Target: Cupin, from unclassified Chloroflexota (possibly one domain of the full protein): MSRPELEARLRSEGLDAGAWSNGPGDRYAAHLHGYDKVLVCTAGSIRFGLPEHGGSAVLAVGDRLDLPAGTTHDAVVGPAGVTCLEADLPAGRLAELCRRVAGEW

Starting nanobody, numbered sequentially along the chain: EVQLQASGGGLVQPGGSLRLSCAASGIILSLSYTSWYRQAPGKQREVVATILTKGTTGYQDSVEGRFTISRDMAKNTVYLQMNSLKPEDTAVYFCNAFDRATRTQEYWGQGTQVTVSS

Predicted starting complex, target first:
């Protein structure tokens, strides 16, 4: 699924997404936010570590992560960098932490 | 220097109300995402309410309908009106502001204690 198709899919759910990119191997220290995020990878890959949930979520192109407010996470950008779409929502809009595979959402 | 000061906590009976305030200096709260968190003894800190820059609000399920987040742009202050308080709402409440422009800067206020008991 192309980036324009992914943007349109998010917009059809009422999600207003902006894009960001990071370089190969970039790391984000563990943190949390007071708002909900929907993340969709459109190029490259990124691994989100989820220490309070005993694992991680790897997003490849087309994969989506629903990340509720208050979820501690870290990140490591994949070897080819990453581009993601991110839509921010106030707390309580996402029902649960959920990774959705490309084509299944 | 950014400073957030949370206040308005206290002791209240079940069913009572309190209004918390988070006053800011060094940051414009209406241009930030602002959240209220709470932490009960022995528990992890949790988000209870958020207001985004456009004024859109959201709440944790357990407080929705009872708590209202709002702001006063002239006073650079965000409020949490807490109605129908229950013993399980007992916690230290913290305000947090996230600077959307930098996406890496967030600021925490000191907590204010809310105790709900008969």
């Amino acid at each position: 699924m192309s980036r324009p198709e992914l943007e349109a899919r998010l917009r059809s759910e009422g999600l207003d997404a902006g894009a960001w990119s990071n370089g190969p191997g970039d790391r984000y220290a563990a943190h949390l936010h007071g708002y909900d995020k929907v993340l969709v990878c459109t190029a490259g890959s990124i691994r989100f570590g989820l220490p309070e949930h005993g694992g991680s979520a790897v997003l490849a192109v087309g994969d989506r992560l629903d990340l509720p407010a208050g979820t501690t996470h870290d990140a490591v950008v994949g070897p080819a960098g990453v581009t993601c779409l991110e839509a921010d929502l106030p707390a309580g809009r996402l029902a649960e932490l959920c990774r959705r595979v490309a084509g299944e959402w | 220097e950014v400073q957030l000061q949370a206040s308005g906590g206290g002791l209240v009976q079940p069913g009572g109300s309190l209004r918390l305030s988070c006053a800011a200096s060094g940051i414009i709260l209406s241009l930030s995402y602002t959240s209220w968190y709470r932490q009960a003894p022995g528990k992890q800190r949790e988000v209870v309410a958020t207001i985004l820059t456009k004024g859109t609000t959201g709440y944790q399920d357990s407080v929705e309908g009872r708590f209202t987040i709002s702001r006063d742009m002239a006073k650079n202050t965000v409020y949490l009106q807490m109605n129908s308080l229950k013993p399980e709402d007992t916690a230290v409440y913290f305000c947090n502001a996230f600077d959307r422009a930098t996406r890496t800067q967030e600021y925490w206020g000191q907590g204010t204690q809310v105790t709900v008991s008969s």

Every structure and every binding outcome below was computed from a modelled interface, not measured.

## Variant 1: L52N and T56I

Both mutations sat in CDR2. In the starting design, binder Leu52 packed against target Leu89 and Pro90, and binder Thr56 rested on Pro90. The pair was predicted to be strongly deleterious, so the starting design remained the running best. The model did not settle on a dependable placement, leaving the new contacts of Asn52 and Ile56 unknown. One plausible cost is the swap of greasy Leu52 for polar Asn beside a hydrophobic patch, though the two mutations were not separated.

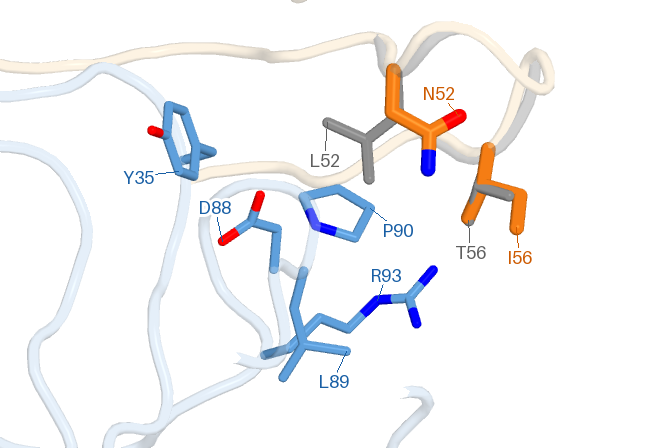
L52N and T56I on the earlier pose, with the old side chains in gray, the new ones in orange and target residues including Leu89 and Pro90 in blue. These views use one predicted model apiece and draw its polar contacts as dashes; a bond that most other predictions lack is treated as absent in the text.

## Variant 2: Y59V and R100K

Binder Tyr59, in CDR2, paired backbone to backbone with target Ala91. Binder Arg100, in CDR3, formed a salt bridge with target Asp88. With both mutations the modelled interaction got stronger, and this variant became the running best. Val59 kept the backbone pairing. Lys100 reached Asp88 and also Glu86, and gained an H-bond to target Tyr35. The extra acidic partner for a positive side chain may explain the gain, but the share owed to Y59V is unknown.

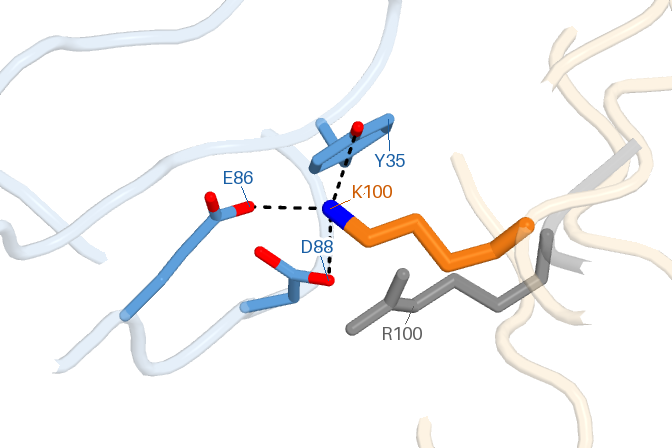
R100K beside target Tyr35, Glu86 and Asp88.

## Variant 3: L52F and K100R

Binder Leu52 still packed on target Leu89 and Pro90, while binder Lys100 bridged Glu86 and Asp88 and H-bonded to Tyr35. Exchanging both was expected to hurt badly, and the running best stood. No reliable pose emerged from which to read new contacts. Arg100 had been tolerated in the starting design, so suspicion leans towards Phe52, whose larger aromatic side chain may not fit where Leu did.

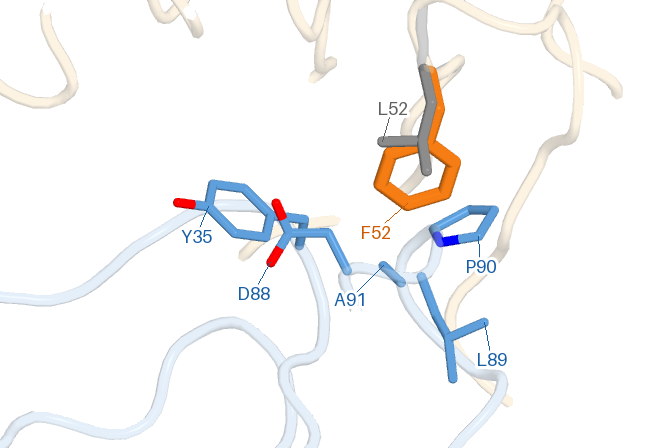
L52F on the earlier pose, near target Leu89 and Pro90.

## Variant 4: Y33H and L52S

Binder Tyr33, in CDR1, packed on target Tyr35 and Asp88 and H-bonded to Asp88. Binder Leu52 covered Leu89 and Pro90. The modelled interaction became much weaker with His33 and Ser52 together, and neither was carried forward. Their contacts could not be assigned with confidence. Ser is small and polar, so it probably offers Leu89 and Pro90 far less hydrophobic contact than Leu; the effect of His33 cannot be told apart here.

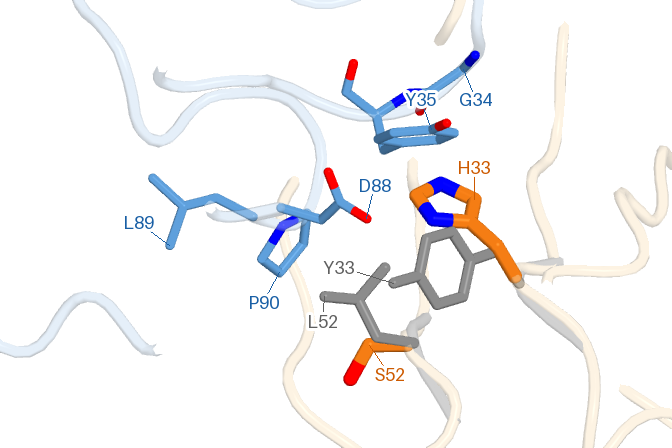
Y33H and L52S on the earlier pose, with target Tyr35, Asp88, Leu89 and Pro90.

## Variant 5: L52R and T56V

This variant returned to the two CDR2 positions that rested on target Pro90, with Leu52 also touching Leu89. Arg52 and Val56 together were predicted to be severely deleterious, and the running best was kept. Again the binding pose was too uncertain to show what the new residues touched. A charged Arg is a poor replacement for Leu against a hydrophobic surface, which may account for some of the loss. Whether Val56 contributed remains open.

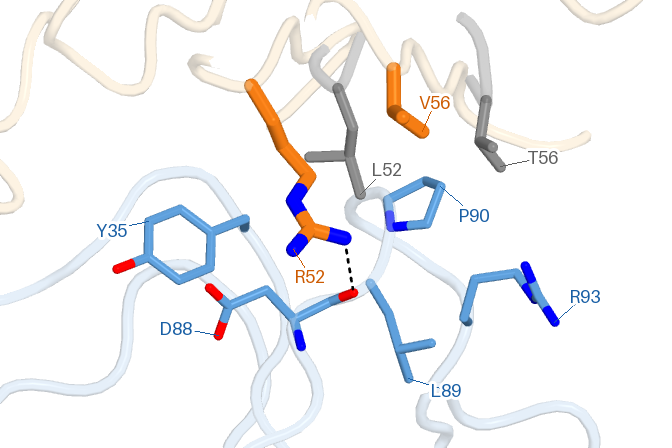
L52R and T56V, with target Asp88, Leu89 and Pro90 among the residues drawn.

## Variant 6: Y33W and G58P

Binder Tyr33 held its packing on target Tyr35 and Asp88 and its H-bond to Asp88. Binder Gly58, in CDR2, made only slight contact with target Pro90 and Ala91. Changing both was expected to hurt a great deal, so the running best did not move. The computed complex gave no trustworthy view of Trp33 or Pro58. Both replacements are bulkier than the originals, and crowding is a reasonable suspicion at either site.

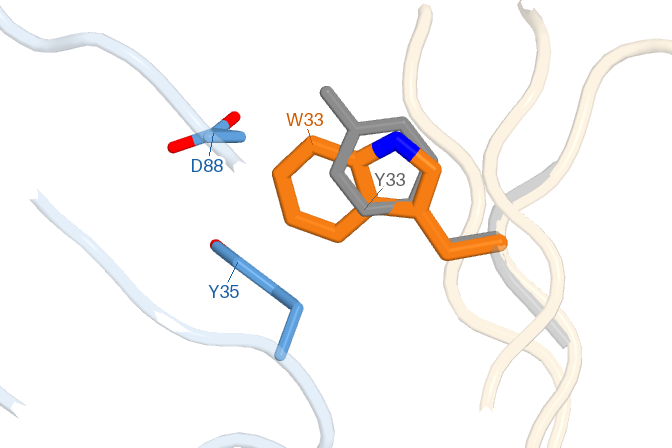
Y33W on the earlier pose, beside target Tyr35 and Asp88.

## Variant 7: S32L and T57W

Binder Ser32, in CDR1, had no lasting contact with the target. Binder Thr57, in CDR2, H-bonded through its backbone to target Arg93. The pair was predicted to be beneficial, and both mutations entered the running best. Leu32 still made no steady contact, and Trp57 preserved the backbone H-bond to Arg93. The listed contacts therefore do not explain the improvement, nor do they show which mutation brought it.

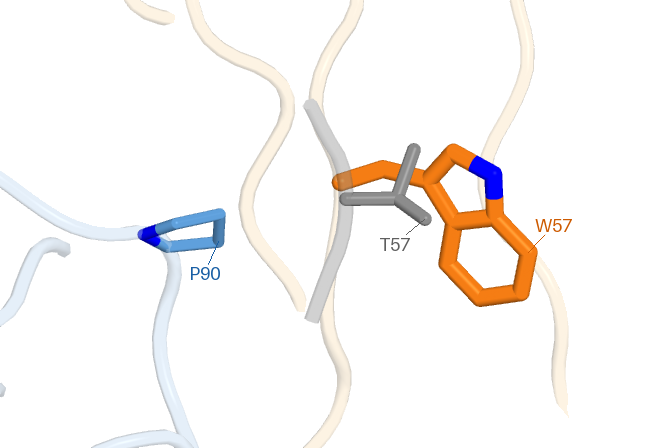
T57W near target Pro90.

## Variant 8: S35T and R103V

Binder Ser35, in CDR1, H-bonded through its side chain to the backbone of target Gly34. Binder Arg103, in CDR3, packed on target Trp20 and formed a salt bridge with Glu86. Despite what was at stake, the modelled interaction got stronger, and this variant became the running best. Thr35 now packed on Gly34, while Val103 had no steady contact and binder Thr56 lost its packing on Pro90. Thr's extra methyl may favor the packing at Gly34, but the contacts do not explain why giving up the Arg103 salt bridge was tolerated.

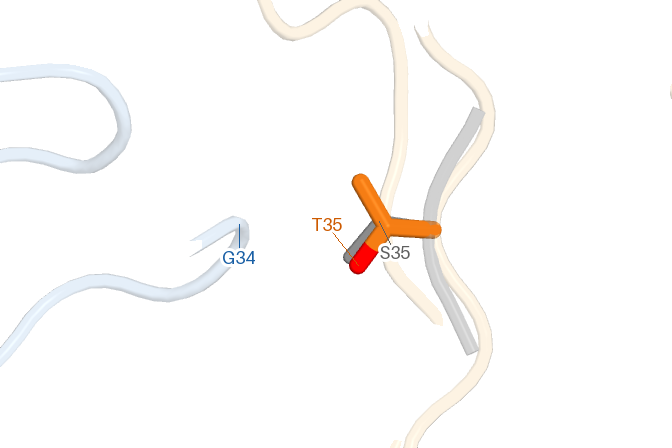
S35T beside target Gly34.

## Variant 9: T35S and G58V

The first mutation restored Ser at a position where binder Thr35 packed on target Gly34. The second replaced binder Gly58, which lay close to Pro90 and Ala91 with little real contact. Together they were predicted to be strongly deleterious, and the running best retained Thr35 and Gly58. No new contacts could be read with confidence. Ser35 had been accepted in earlier designs, so the added bulk of Val58 is the likelier problem, though not a proven one.

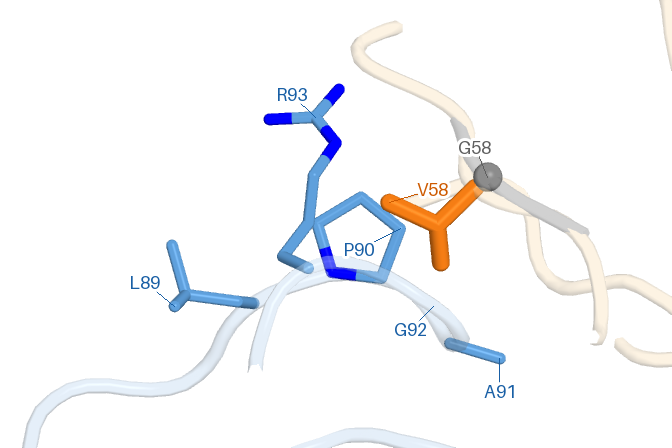
G58V on the earlier pose, with target Pro90 and Ala91 among the residues drawn.

## Variant 10: T50S and L52R

In the running best, the side chain of binder Thr50, in CDR2, H-bonded to the backbones of target Gly34 and Ala91. It also packed on Gly34, Tyr35 and Pro90. Its neighbor Leu52 packed on Leu89 and Pro90. Replacing both made the modelled interaction far weaker, and the running best was unchanged. The pose was unresolved. Ser50 keeps a hydroxyl, so the charge brought by Arg52 to a hydrophobic contact may matter more, but the pair leaves this unsettled.

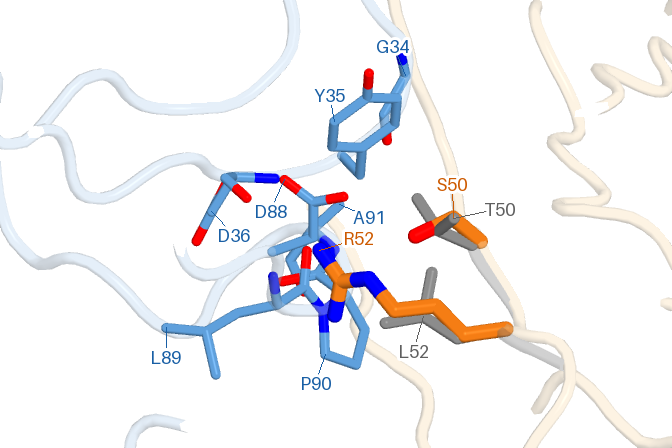
T50S and L52R on the earlier pose, with target Gly34, Tyr35, Leu89 and Pro90 among the residues drawn.

## Variant 11: T50N and L52N

The same two CDR2 residues, with the same contacts, were both changed to Asn. This was expected to hurt severely, and neither mutation was kept. The model offered no dependable arrangement for either Asn. Losing Leu52's hydrophobic side chain beside Leu89 and Pro90 is a likely part of the cost, while the effect of Asn50 is hidden by the pairing.

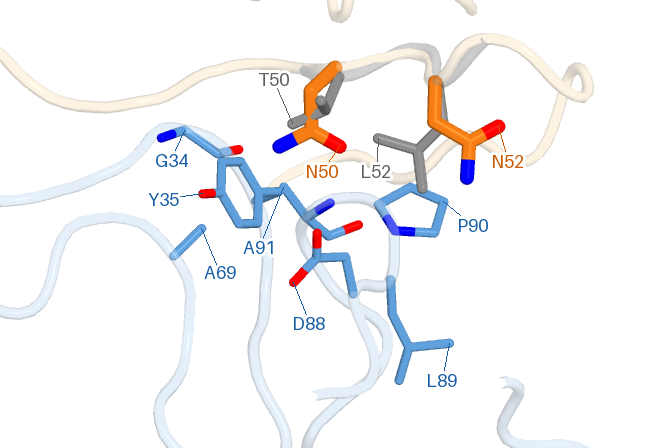
T50N and L52N on the earlier pose, with target Gly34, Leu89, Pro90 and Ala91 among the residues drawn.

## Variant 12: Y33F and T50D

Binder Tyr33 packed on target Tyr35 and Asp88 and H-bonded to Asp88. Binder Thr50 H-bonded to the backbones of Gly34 and Ala91 while packing on Gly34, Tyr35 and Pro90. The double change was predicted to be highly deleterious, leaving the running best in place. Neither new residue had a reliably modelled position. Asp50 puts a negative charge where a neutral Thr had packed, a plausible penalty, but Phe33 also lacks Tyr's hydroxyl and may share the blame.

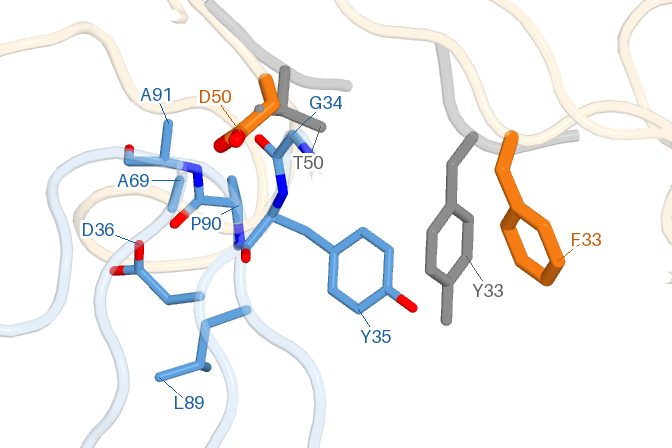
Y33F and T50D on the earlier pose, with target Gly34, Tyr35, Pro90 and Ala91 among the residues drawn.

## Variant 13: Y33L and K100V

Binder Tyr33 and Lys100 both engaged the target's acidic side: Tyr33 through Asp88, Lys100 through salt bridges to Glu86 and Asp88. Each also contacted Tyr35. With both replaced, the modelled interaction weakened greatly, and the running best held. This time the contacts could be read: Leu33 and Val100 each packed on Tyr35 but made no contact with the acids. Binder Thr50 picked up packing on Ala91 and lost it on Tyr35. The likely reason is that two hydrophobic side chains cannot replace the polar and charged interactions with Glu86 and Asp88.

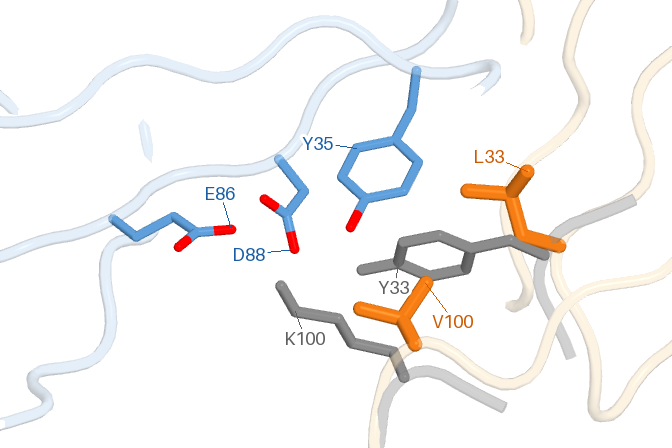
Y33L and K100V beside target Tyr35, Glu86 and Asp88.

## Variant 14: G58V and F98Y

Binder Gly58 made marginal contact with target Pro90 and Ala91, and binder Phe98, in CDR3, packed on Tyr35. The combination was expected to hurt substantially, and the running best stayed the same. New contacts could not be established. Val58 again added bulk at a Gly position, which may be unwelcome; whether the extra hydroxyl of Tyr98 also mattered cannot be judged.

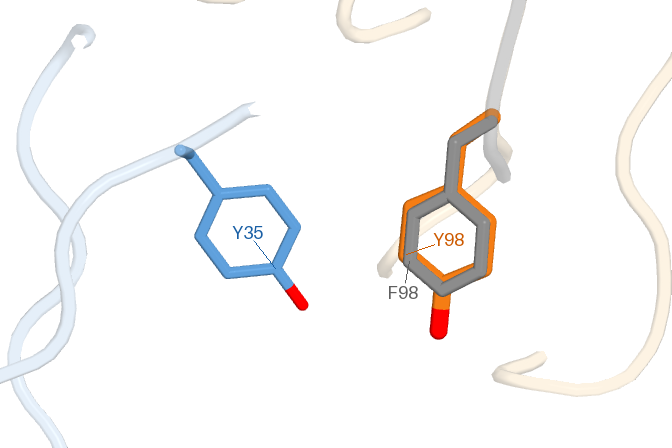
F98Y on the earlier pose, beside target Tyr35.

## Variant 15: T50W and G58K

Binder Thr50 served both as an H-bonding residue to the backbones of target Gly34 and Ala91 and as a packing residue. Binder Gly58 lay near Pro90 and Ala91. Trp50 with Lys58 was predicted to be very deleterious, so neither was adopted. The model gave no firm pose. Both side chains are much larger than those they replaced, so crowding is the simplest inference.

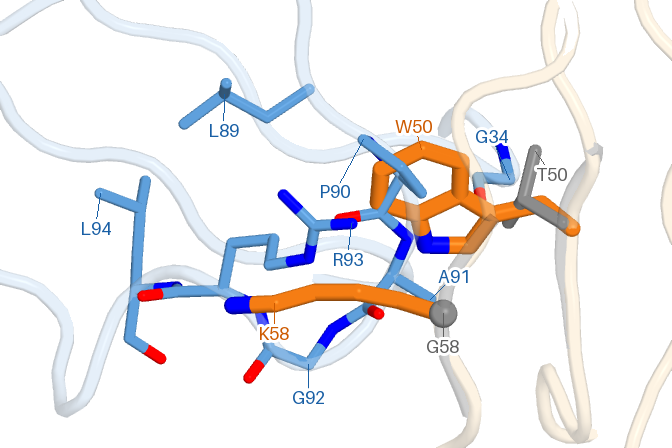
T50W and G58K on the earlier pose, with target Gly34, Pro90 and Ala91 among the residues drawn.

## Variant 16: Y33H and K100R

Binder Tyr33 and Lys100 again had their contacts with target Tyr35 and the acidic residues to lose. The modelled interaction became much weaker, and the running best was retained. Yet His33 still packed on Tyr35 and H-bonded to Asp88, and Arg100 kept salt bridges to both Glu86 and Asp88. Binder Phe98 even gained packing on target His33. Lost were Tyr33's packing on Asp88 and Lys100's H-bond to Tyr35, but these small differences do not clearly explain so large a drop.

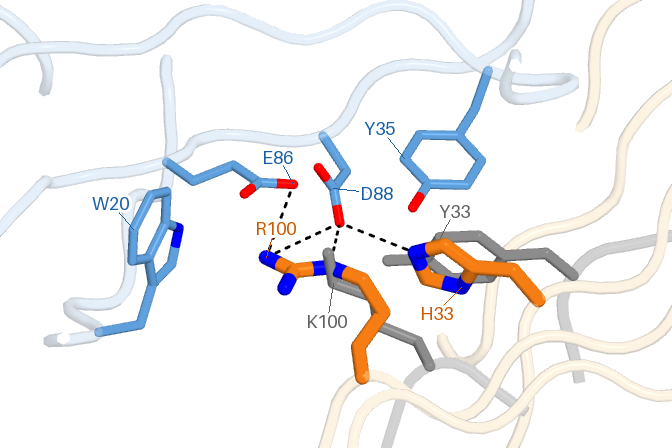
Y33H and K100R, with target Tyr35, Glu86 and Asp88 among the residues drawn.

## Final design

The overall best was variant 8, carrying S32L, S35T, T57W, Y59V, R100K and R103V. Its predicted binding was far better than that of the starting design, with a confidently modelled interface.

Final nanobody: EVQLQASGGGLVQPGGSLRLSCAASGIILSLLYTTWYRQAPGKQREVVATILTKGTWGVQDSVEGRFTISRDMAKNTVYLQMNSLKPEDTAVYFCNAFDKATVTQEYWGQGTQVTVSS

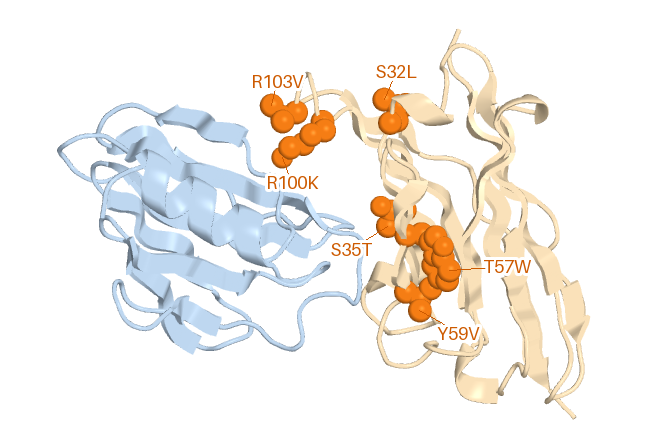
The whole final complex, with the target in pale blue, the binder in pale orange and the side chains that differ from the start as orange spheres.

## What this target wants from a binder

The predictions favor a positive side chain at binder position 100, facing target Glu86 and Asp88. Lys is the current choice; Arg supported the starting design but fared badly in two later pairs. Tyr33 complements it with both an aromatic ring and an H-bond to Asp88. His, Trp, Leu and Phe all appeared in losing pairs.

In CDR2, Leu52 suits the hydrophobic patch of Leu89 and Pro90. Polar, charged and larger aromatic replacements all came with heavy predicted losses. Thr50 combines compact packing with H-bonds to the target's backbone, and Ser, Asn, Asp and Trp did not hold up in the pairs tested. Gly58 is best left small, since Pro, Val and Lys all accompanied failures. Positions 57 and 59 appear more tolerant, because their recorded H-bonds run through the backbone.

Thr35 fits against Gly34, and Phe98 offers an aromatic surface to Tyr35. Framework Tyr37 and Val47 also contact the loops around Gly34 but were never varied. The Arg103 salt bridge seems dispensable, at least alongside S35T. Because every variant changed two residues, these remain preferences about positions, not proof of any single mutation's effect.